# Nanobody replacements against an Ig-like domain of rat MDGA2

The target is an Ig-like domain of rat MAM domain-containing glycosylphosphatidylinositol anchor protein 2 (MDGA2).

Target sequence: PSIKLLVDDPIVVNPGEAITLVCVTTGGEPMPSLTWVRSFGTLPEKIVLNGGTLTIPAITSDDAGTYSCIANNNVGNPAKKSTNIIV

Starting nanobody, numbered sequentially along the chain: QVQLQESGGGLVQAGGSLRLSCTYSGQTSNIFIIGWFRQAPGKERETVATILMSDGITQYADAVKGRFTISRDNAKDTVYLEMNSLKPEDTAVYYCASTDKSRRIGVFSNWGQGTQVTVSS

Predicted starting complex, target first:
């Protein structure tokens, strides 16, 4: 599968700001599912995640780091692209 | 610059319905996402719903799925939040906010003043 991130890299934000990460599929059969993960840790419960869209309603320094969008259709290797949030 | 103004808040009994409106103006062609957020006293701000302005893809917090609907009316430059089956837990100040695709894409940098929603039991 193939994907595209509709976000900056890095994403520079102030504490307390709300942000959305957007990832879209650009190819792959069957159509892949999308999700977001963190490189160091887990996604906090406060986020809203729906497929390729992840929203953080009030960012803190603990939310900084590398976030990766992963596309997987259970065939072959998943696609992955990453961005960094700097707080 | 984009300006946002919320309206439609108020007091409602549990099980009732309200529709919030978020009217946007200014350089509106730069809007990437509009979202509704809420904050109750003593709680952190939380996401309610978002809508991508390009294709209308929506996102909802689990707590509101099936009860709230985000929509837009391009003719009126307005995004709505239809809230049904309201619960006392939905009591909060509701804010609309927008992102700007020309800088810091994905960051909600434009915020309304907020509108109070109170759901009595």
């Amino acid at each position: 599968p193939s994907i595209k991130l509709l976000v900056d890299d890095p994403i520079v934000v102030n504490p307390g700001e709300a942000i959305t990460l957007v990832c879209v599929t650009t190819g792959g059969e069957p159509m892949p599912s999308l999700t977001w993960v963190r490189s160091f840790g887990t996604l906090p419960e406060k986020i809203v995640l729906n497929g390729g869209t992840l929203t953080i309603p009030a960012i803190t320094s603990d939310d900084a780091g590398t976030y990766s969008c992963i596309a997987n259709n259970n065939v072959g290797n998943p696609a992955k692209k990453s961005t960094n949030i700097i707080v | 610059q984009v300006q946002l103004q919320e309206s439609g808040g108020g007091l409602v009994q549990a099980g009732g319905s309200l529709r919030l409106s978020c009217t946007y103006s200014g350089q509106t062609s730069n809007i990437f996402i509009i979202g509704w957020f809420r904050q109750a006293p003593g709680k952190e701000r939380e996401t309610v719903a978002t809508i991508l302005m390009s294709d209308g893809i929506t996102q909802y917090a689990d707590a509101v799925k099936g009860r709230f609907t985000i929509s837009r009316d391009n003719a009126k430059d307005t995004v709505y939040l239809e809230m049904n089956s309201l619960k006392p837990e939905d009591t909060a100040v509701y804010y609309c906010a927008s992102t700007d695709k020309s800088r810091r894409i994905g960051v909600f940098s434009n915020w309304g003043q907020g509108t109070q929603v109170t759901v009595s039991s």

Nothing here has been measured: all structures and binding effects are a model's predictions.

## Trial 1: T50S, I105L, F108I

Together, T50S, I105L and F108I make a poorer predicted binder. In the starting nanobody, CDR2 residue Thr50 only grazes target Thr55. In CDR3, Ile105 rests against target Val7 and Asp8, and Phe108 covers target Ala18, Ile19 and Thr20. The model cannot place the variant reliably, so there are no new contacts to compare. Losing the broad ring at 108 is a plausible cause, though not an isolated one.

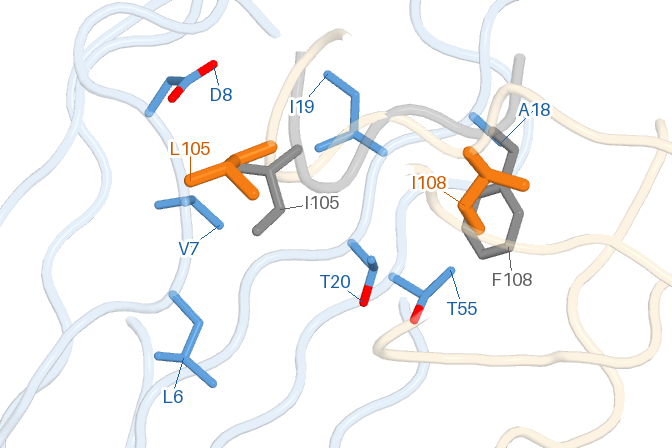
F108I and I105L near target Val7, Asp8 and Ala18 to Thr20, with old side chains gray, new ones orange and target residues blue. Each close-up shows one of several predicted models, with close polar atoms joined by dashes; some don't hold up in repeat predictions, and the text doesn't count them.

## Trial 2: I105R

I105R leaves predicted affinity about level. Arginine keeps the backbone hydrogen bond to target Asp8 but loses isoleucine's packing against Val7 and Asp8, while binder Val107 picks up target Glu17. Despite the nearby acid, no salt bridge appears. The starting design remains the running best.

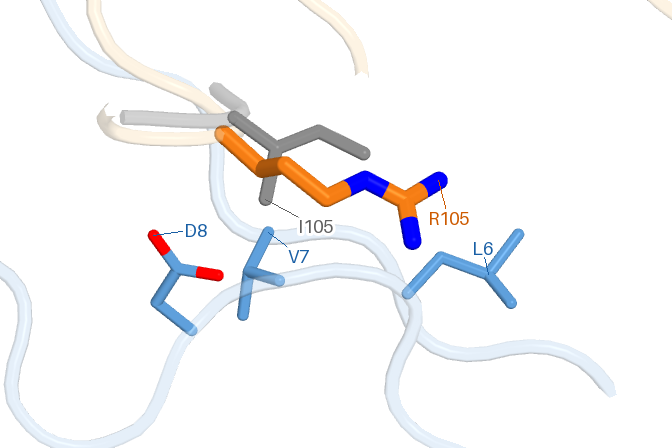
I105R beside target Leu6, Val7 and Asp8.

## Trial 3: V107I

With V107I in CDR3, the nanobody is about as likely to bind, by the model. Valine touches target Ile19, and the longer isoleucine also reaches Val13 and Glu17. The extra contact brings no clear benefit, and the replacement is not kept.

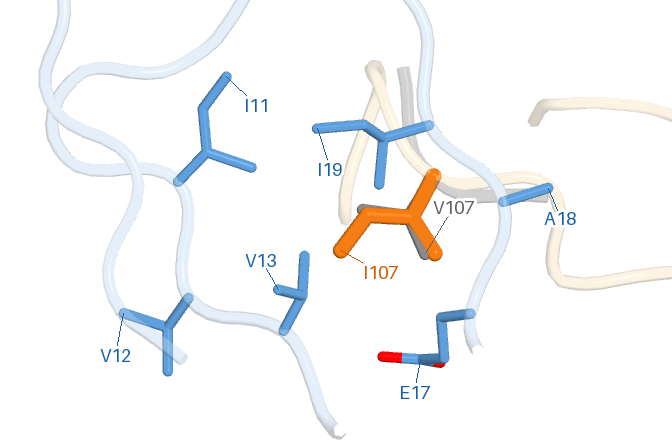
V107I among target Val13, Glu17 and Ile19.

## Trial 4: R104F

Predicted affinity falls with R104F. Arg104, in CDR3, forms a salt bridge with target Glu17 and a hydrogen bond to the backbone of target Val12. Phenylalanine can do neither and merely brushes target Asp8 and Val12. This spot seems to suit a long, positive hydrogen-bond donor better than a hydrophobic ring.

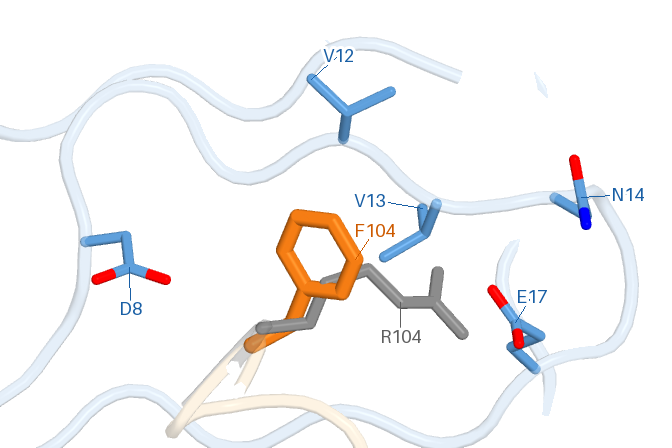
R104F with target Asp8, Val12 and Glu17.

## Trial 5: Q59N, G106H, F108M

The combination of Q59N, G106H and F108M is less likely to bind, by the model. Gln59 in CDR2 hydrogen-bonds to target Thr55 and to the backbone of Val48 and Thr53, whereas the shorter asparagine only touches target Asn50. In CDR3, His106 keeps glycine's backbone pairing with target Thr20 and adds contacts around Leu6 and Val7, but binder Ile105 loses Val7. Met108 holds target Ala18 while giving up Ile19 and Thr20. The losses at 59 and 108 could each contribute.

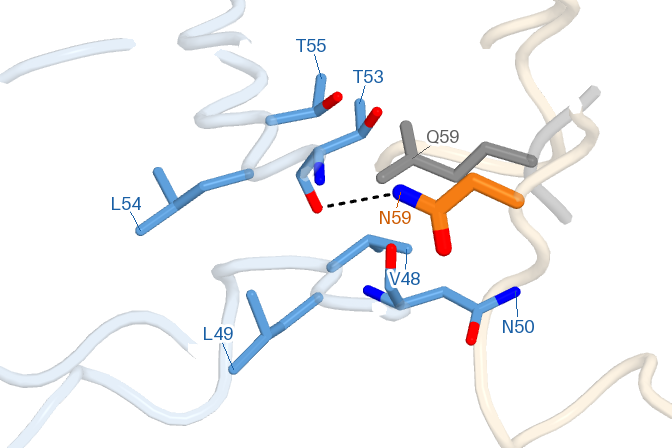
Q59N facing target Val48, Asn50, Thr53 and Thr55.

## Trial 6: I105M

I105M makes no real difference to predicted affinity. The side chain's contact shifts from target Val7 and Asp8 to Leu6, and the backbone hydrogen bond to Asp8 survives. As with arginine, the position appears tolerant, and the start stays the running best.

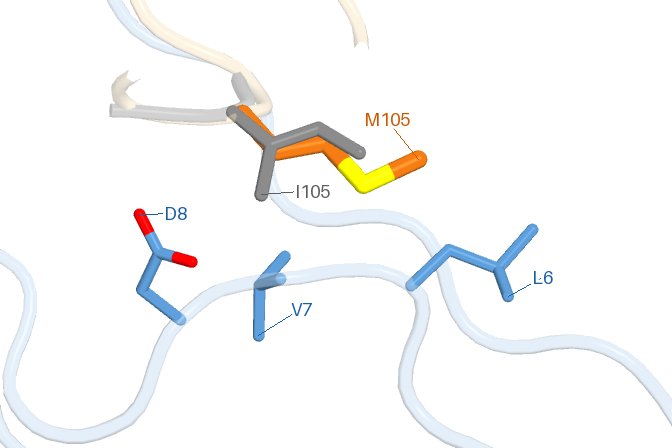
I105M alongside target Leu6, Val7 and Asp8.

## Trial 7: Q59Y, G106Y, F108W

Q59Y, G106Y and F108W give a poorer predicted binder. Tyr59 lies against target Val48, Leu49 and Asn50 without glutamine's hydrogen bonds. Tyr106 reaches target Val7, Asp8 and Ile11, and Trp108 keeps phenylalanine's contacts while adding a hydrogen bond to Thr20. However, binder Ile105 loses target Val7 and binder Val107 loses Ile19. The larger rings may gain their contacts at their neighbors' expense.

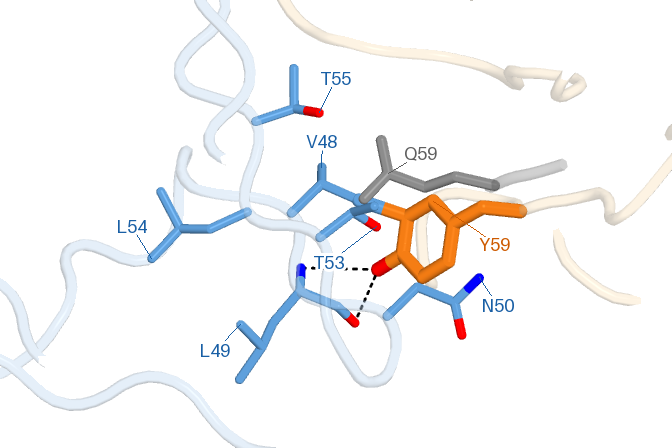
Q59Y against target Val48, Leu49 and Asn50.

## Trial 8: F32L, I105R, V107I

Predicted affinity rises when F32L, I105R and V107I come together. In CDR1, Leu32 keeps target Leu6 but lets go of Val22. Arg105 now lies along target Leu6 to Asp8, hydrogen-bonds to the backbone of Val7 and Asp8, and forms a salt bridge with Asp8. Ile107 moves from target Ile19 to the hydrophobic Ile11 and Val13.

Both CDR3 replacements are neutral alone, so the gain may come from their cooperation, from Leu32, or both. All three carry forward in the new running best.

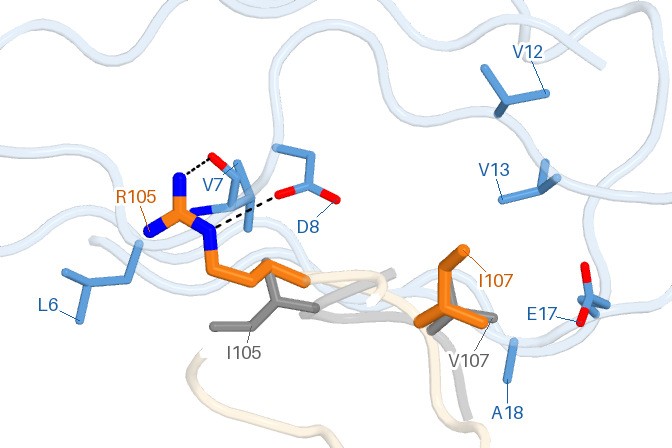
I105R and V107I near target Leu6, Val7, Asp8 and Val13.

## Trial 9: L32Y, I33A, R105T, I107A

The model finds the nanobody less likely to bind with L32Y, I33A, R105T and I107A. Tyr32 regains target Val22, but CDR1 neighbor Ala33 loses isoleucine's contact with target Thr20. Thr105 and Ala107 only skim the surface, giving up the bonds to target Asp8 and the packing against Ile11 and Val13. Binder Arg104 switches its salt bridge from target Glu17 to Asp8. Shrinking several side chains at once probably leaves the interface underfilled.

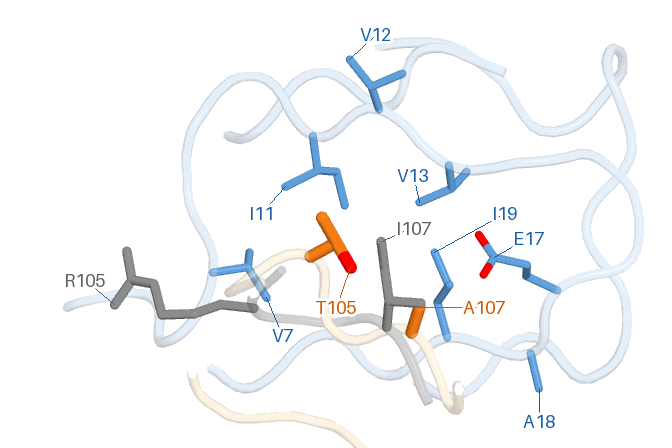
R105T and I107A near target Val7, Ile11, Val13 and Ile19.

## Trial 10: T50H, R104Y, G106T

T50H, R104Y and G106T lower predicted affinity. His50 turns a faint contact with target Thr55 into a hydrogen bond, and Thr106 adds hydrogen bonds to target Asp8 and packing with Ile11 and Ile19. Yet Tyr104 loses the salt bridge to target Glu17, and binder Arg105 loses its own to Asp8, perhaps through competition with Thr106. The new contacts apparently do not make up for those losses.

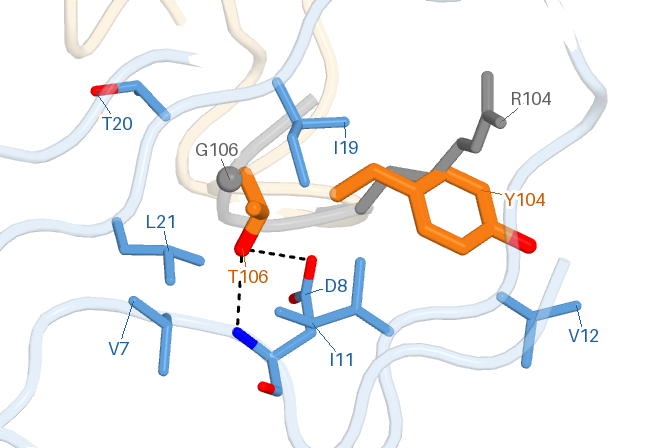
G106T and R104Y with target Asp8, Ile11, Ile19 and Thr20.

## Trial 11: I33T, R105P, I107V

After I33T, R105P and I107V, predicted affinity is essentially unchanged. Thr33 still touches target Thr20. Pro105 sits against target Val7 and Asp8 without arginine's hydrogen bonds or salt bridge, and Val107 touches Glu17 instead of Ile11 and Val13. The contacts do not explain why this costs so little, although proline might help by stiffening the loop. The Arg105 salt bridge therefore looks dispensable. The trial 8 design remains the running best.

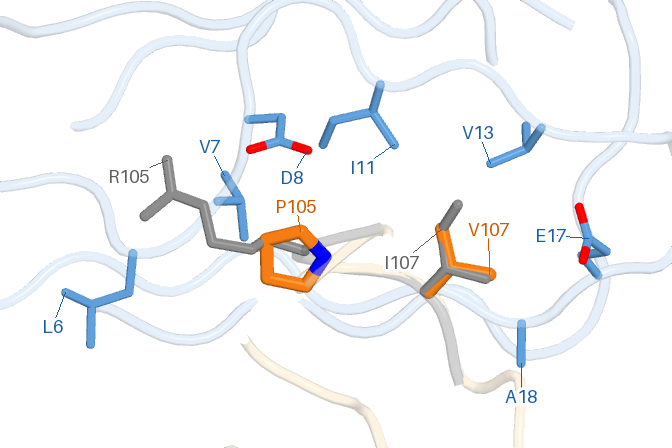
R105P and I107V near target Val7, Asp8 and Glu17.

## Trial 12: L32F, Q59T, G106L, F108D

L32F, Q59T, G106L and F108D produce a much poorer predicted binder, with no dependable docking geometry. Phe32 merely restores the starting residue. Threonine is probably too short for Gln59's hydrogen bonds, leucine adds bulk where Gly106 pairs with target Thr20, and aspartate puts a charge where Phe108 covers target Ala18 and Ile19. Any of these could contribute.

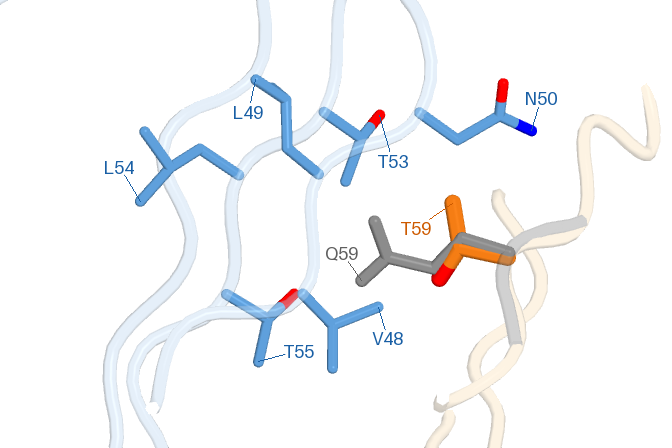
Q59T, with the variant laid onto the earlier design's pose, near target Val48, Asn50, Thr53 and Thr55.

## Trial 13: T50N, L52F, R105W

Predicted affinity drops sharply with T50N, L52F and R105W. Beforehand, CDR2 residues Thr50 and Leu52 make little or no target contact, while Arg105 is closely engaged with target Leu6 to Asp8. Tryptophan removes its charge and may fit that stretch badly, but the modelled complex is too uncertain to show which replacement is responsible.

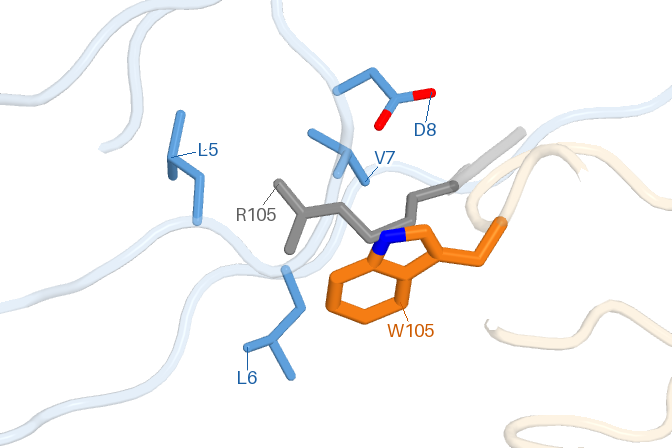
R105W by target Leu5, Leu6, Val7 and Asp8.

## Trial 14: L52F

On its own, L52F makes a better predicted binder. Leu52 has no lasting target contact, whereas phenylalanine reaches target Val22 and Thr53, both in strands. The ring seems to cover exposed nonpolar surface, outweighing the loss of binder Leu32's contact with target Leu6. This also points to T50N, R105W or the combination as the problem in trial 13. Phe52 joins the running best.

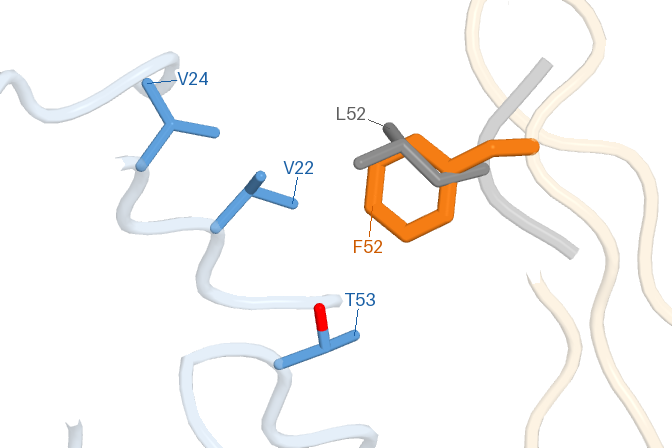
L52F with target Val22, Val24 and Thr53.

## Trial 15: F108L

F108L leaves the nanobody far less likely to bind, by the model. Leucine keeps the backbone hydrogen bond and packing with target Ala18 but no longer covers Ile19 and Thr20. Binder Arg105 also loses part of its hold on target Asp8, although Arg104 regains its bond to target Val12. Hydrophobicity alone appears insufficient here: the broad ring probably both covers the strand and steadies CDR3.

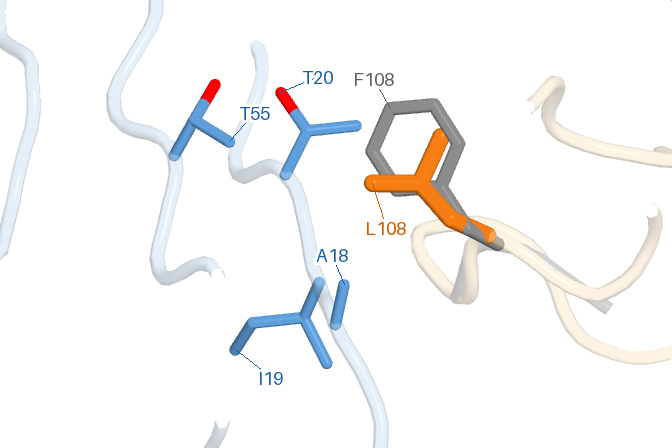
F108L over target Ala18, Ile19 and Thr20.

## Trial 16: G106L

G106L causes a large fall in predicted affinity, and the model no longer settles on a complex. Gly106 contacts the target through its backbone, pairing with Thr20. Histidine, tyrosine and threonine preserve that bond in earlier trials, so a side chain can fit, but each comes with lost contacts at binder position 105. Glycine may leave the loop the room or flexibility it needs.

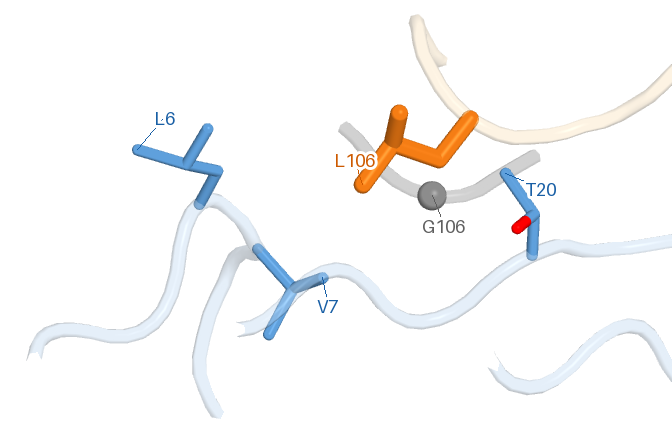
G106L near target Leu6, Val7 and Thr20.

## Trial 17: F52H, T99L, R104Q, R105K

F52H, T99L, R104Q and R105K add up to a far poorer predicted binder. His52 hydrogen-bonds to target Thr53 but loses the packing against it and Val22. In CDR3, Leu99 makes firmer contact with target Thr20, while Gln104 trades the Glu17 salt bridge for contact with target Asp8 and Ile11. Lys105, though still positive, retains only a backbone hydrogen bond to Asp8. The changes at 52 and 104 are likely contributors, given the single replacements tried there.

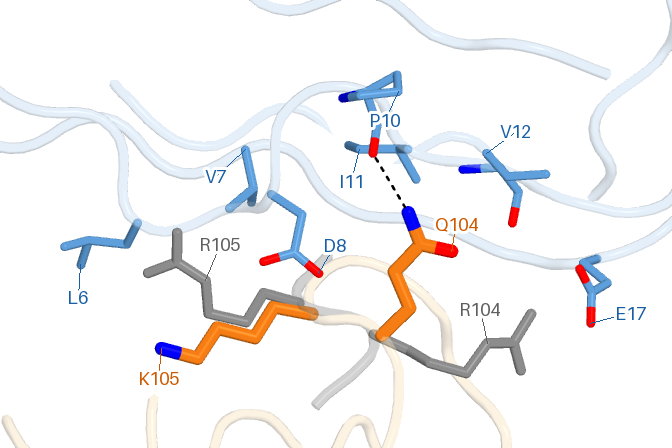
R105K and R104Q near target Asp8, Ile11 and Glu17.

## Trial 18: M53I, T99V, D100N, S102N

With M53I, T99V, D100N and S102N, the design is more likely to bind, by the model. Binder position 53 in CDR2 and positions 100 and 102 in CDR3 have no steady target contact before or after, and Val99 grazes target Thr20 just as threonine does. The new contact is elsewhere, between binder Phe108 and target Thr55. Loop shape, or removing a negative charge from a loop that faces acidic residues, might matter, but direct contacts explain little. All four enter the running best.

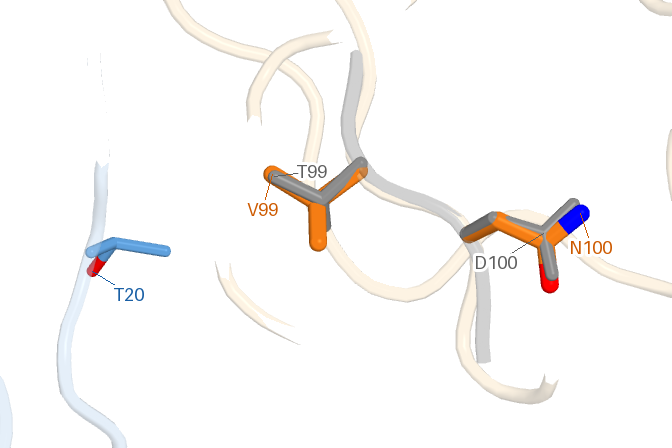
T99V and D100N shown with target Thr20.

## Trial 19: R104F, R105Q, G106Q

Predicted affinity falls steeply with R104F, R105Q and G106Q. Phe104 loses the salt bridge to target Glu17, and Gln105 loses steady target contact altogether. Gln106 keeps the backbone bond to target Thr20 and touches Val7, while binder Ile107 loses target Ile11. The loop appears to loosen along this whole stretch, although the blame cannot be divided.

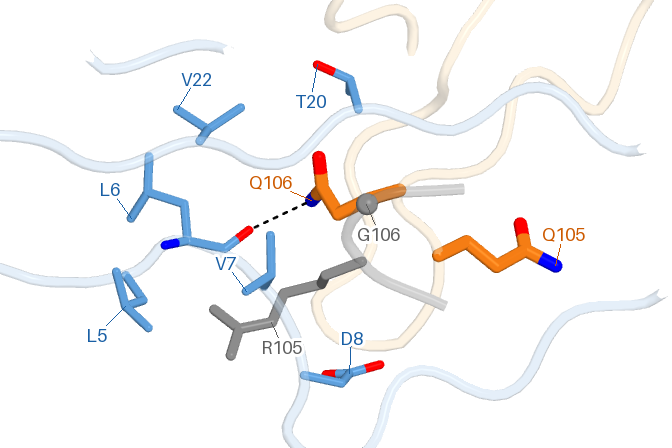
G106Q and R105Q near target Leu6, Val7, Asp8 and Thr20.

## The final design

The trial 18 design is the overall best and a far better predicted binder than the start, with a confidently modelled interface. It carries F32L, L52F, M53I, T99V, D100N, S102N, I105R and V107I.

Final sequence: QVQLQESGGGLVQAGGSLRLSCTYSGQTSNILIIGWFRQAPGKERETVATIFISDGITQYADAVKGRFTISRDNAKDTVYLEMNSLKPEDTAVYYCASVNKNRRRGIFSNWGQGTQVTVSS

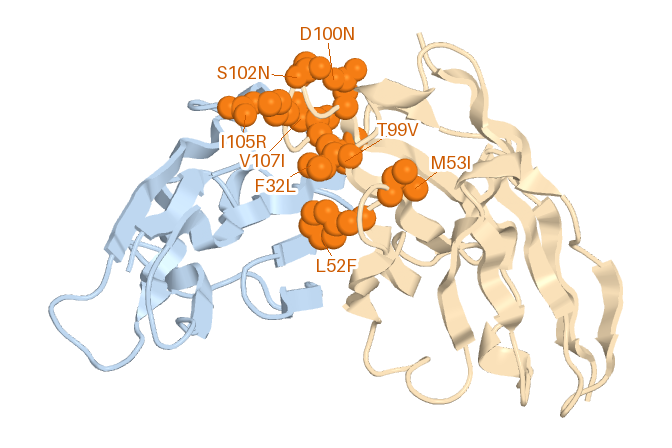
The whole final complex, with the target pale blue, the binder pale orange and side chains that differ from the start as orange spheres.

## What the predictions favor

The predictions favor a CDR3 that runs along the target's Ala18 to Thr20 strand, with backbone hydrogen bonds from binder Gly106 and Phe108. Keep glycine at 106 and phenylalanine at 108. Leucine alone at either is very costly, and no variant replacing them holds level.

Arginine is favored at binder position 104, facing target Glu17. Position 105 is more tolerant: arginine pairs with target Asp8, but isoleucine, methionine and proline are comparable in the backgrounds tried. At 107, isoleucine or valine suits the surface around target Ile11, Val13 and Ile19.

In CDR2, the model favors phenylalanine at 52, against target Val22 and Thr53. Gln59, beside target Asn50 and Thr53, is worth keeping, though it is only replaced in combinations. Binder framework residues Phe37, Thr47 and Trp111 supply packing around target Ala18, Val48, Thr55 and Pro57, and Arg45 bonds to the backbone of target Gly16 and Pro57. None of these framework positions is varied.

Avoid bulk at 106, a smaller or charged side chain at 108, and loss of the charge at 104. Extra contacts alone are a poor guide, since several variants that add them disturb their neighbors and are poorer predicted binders.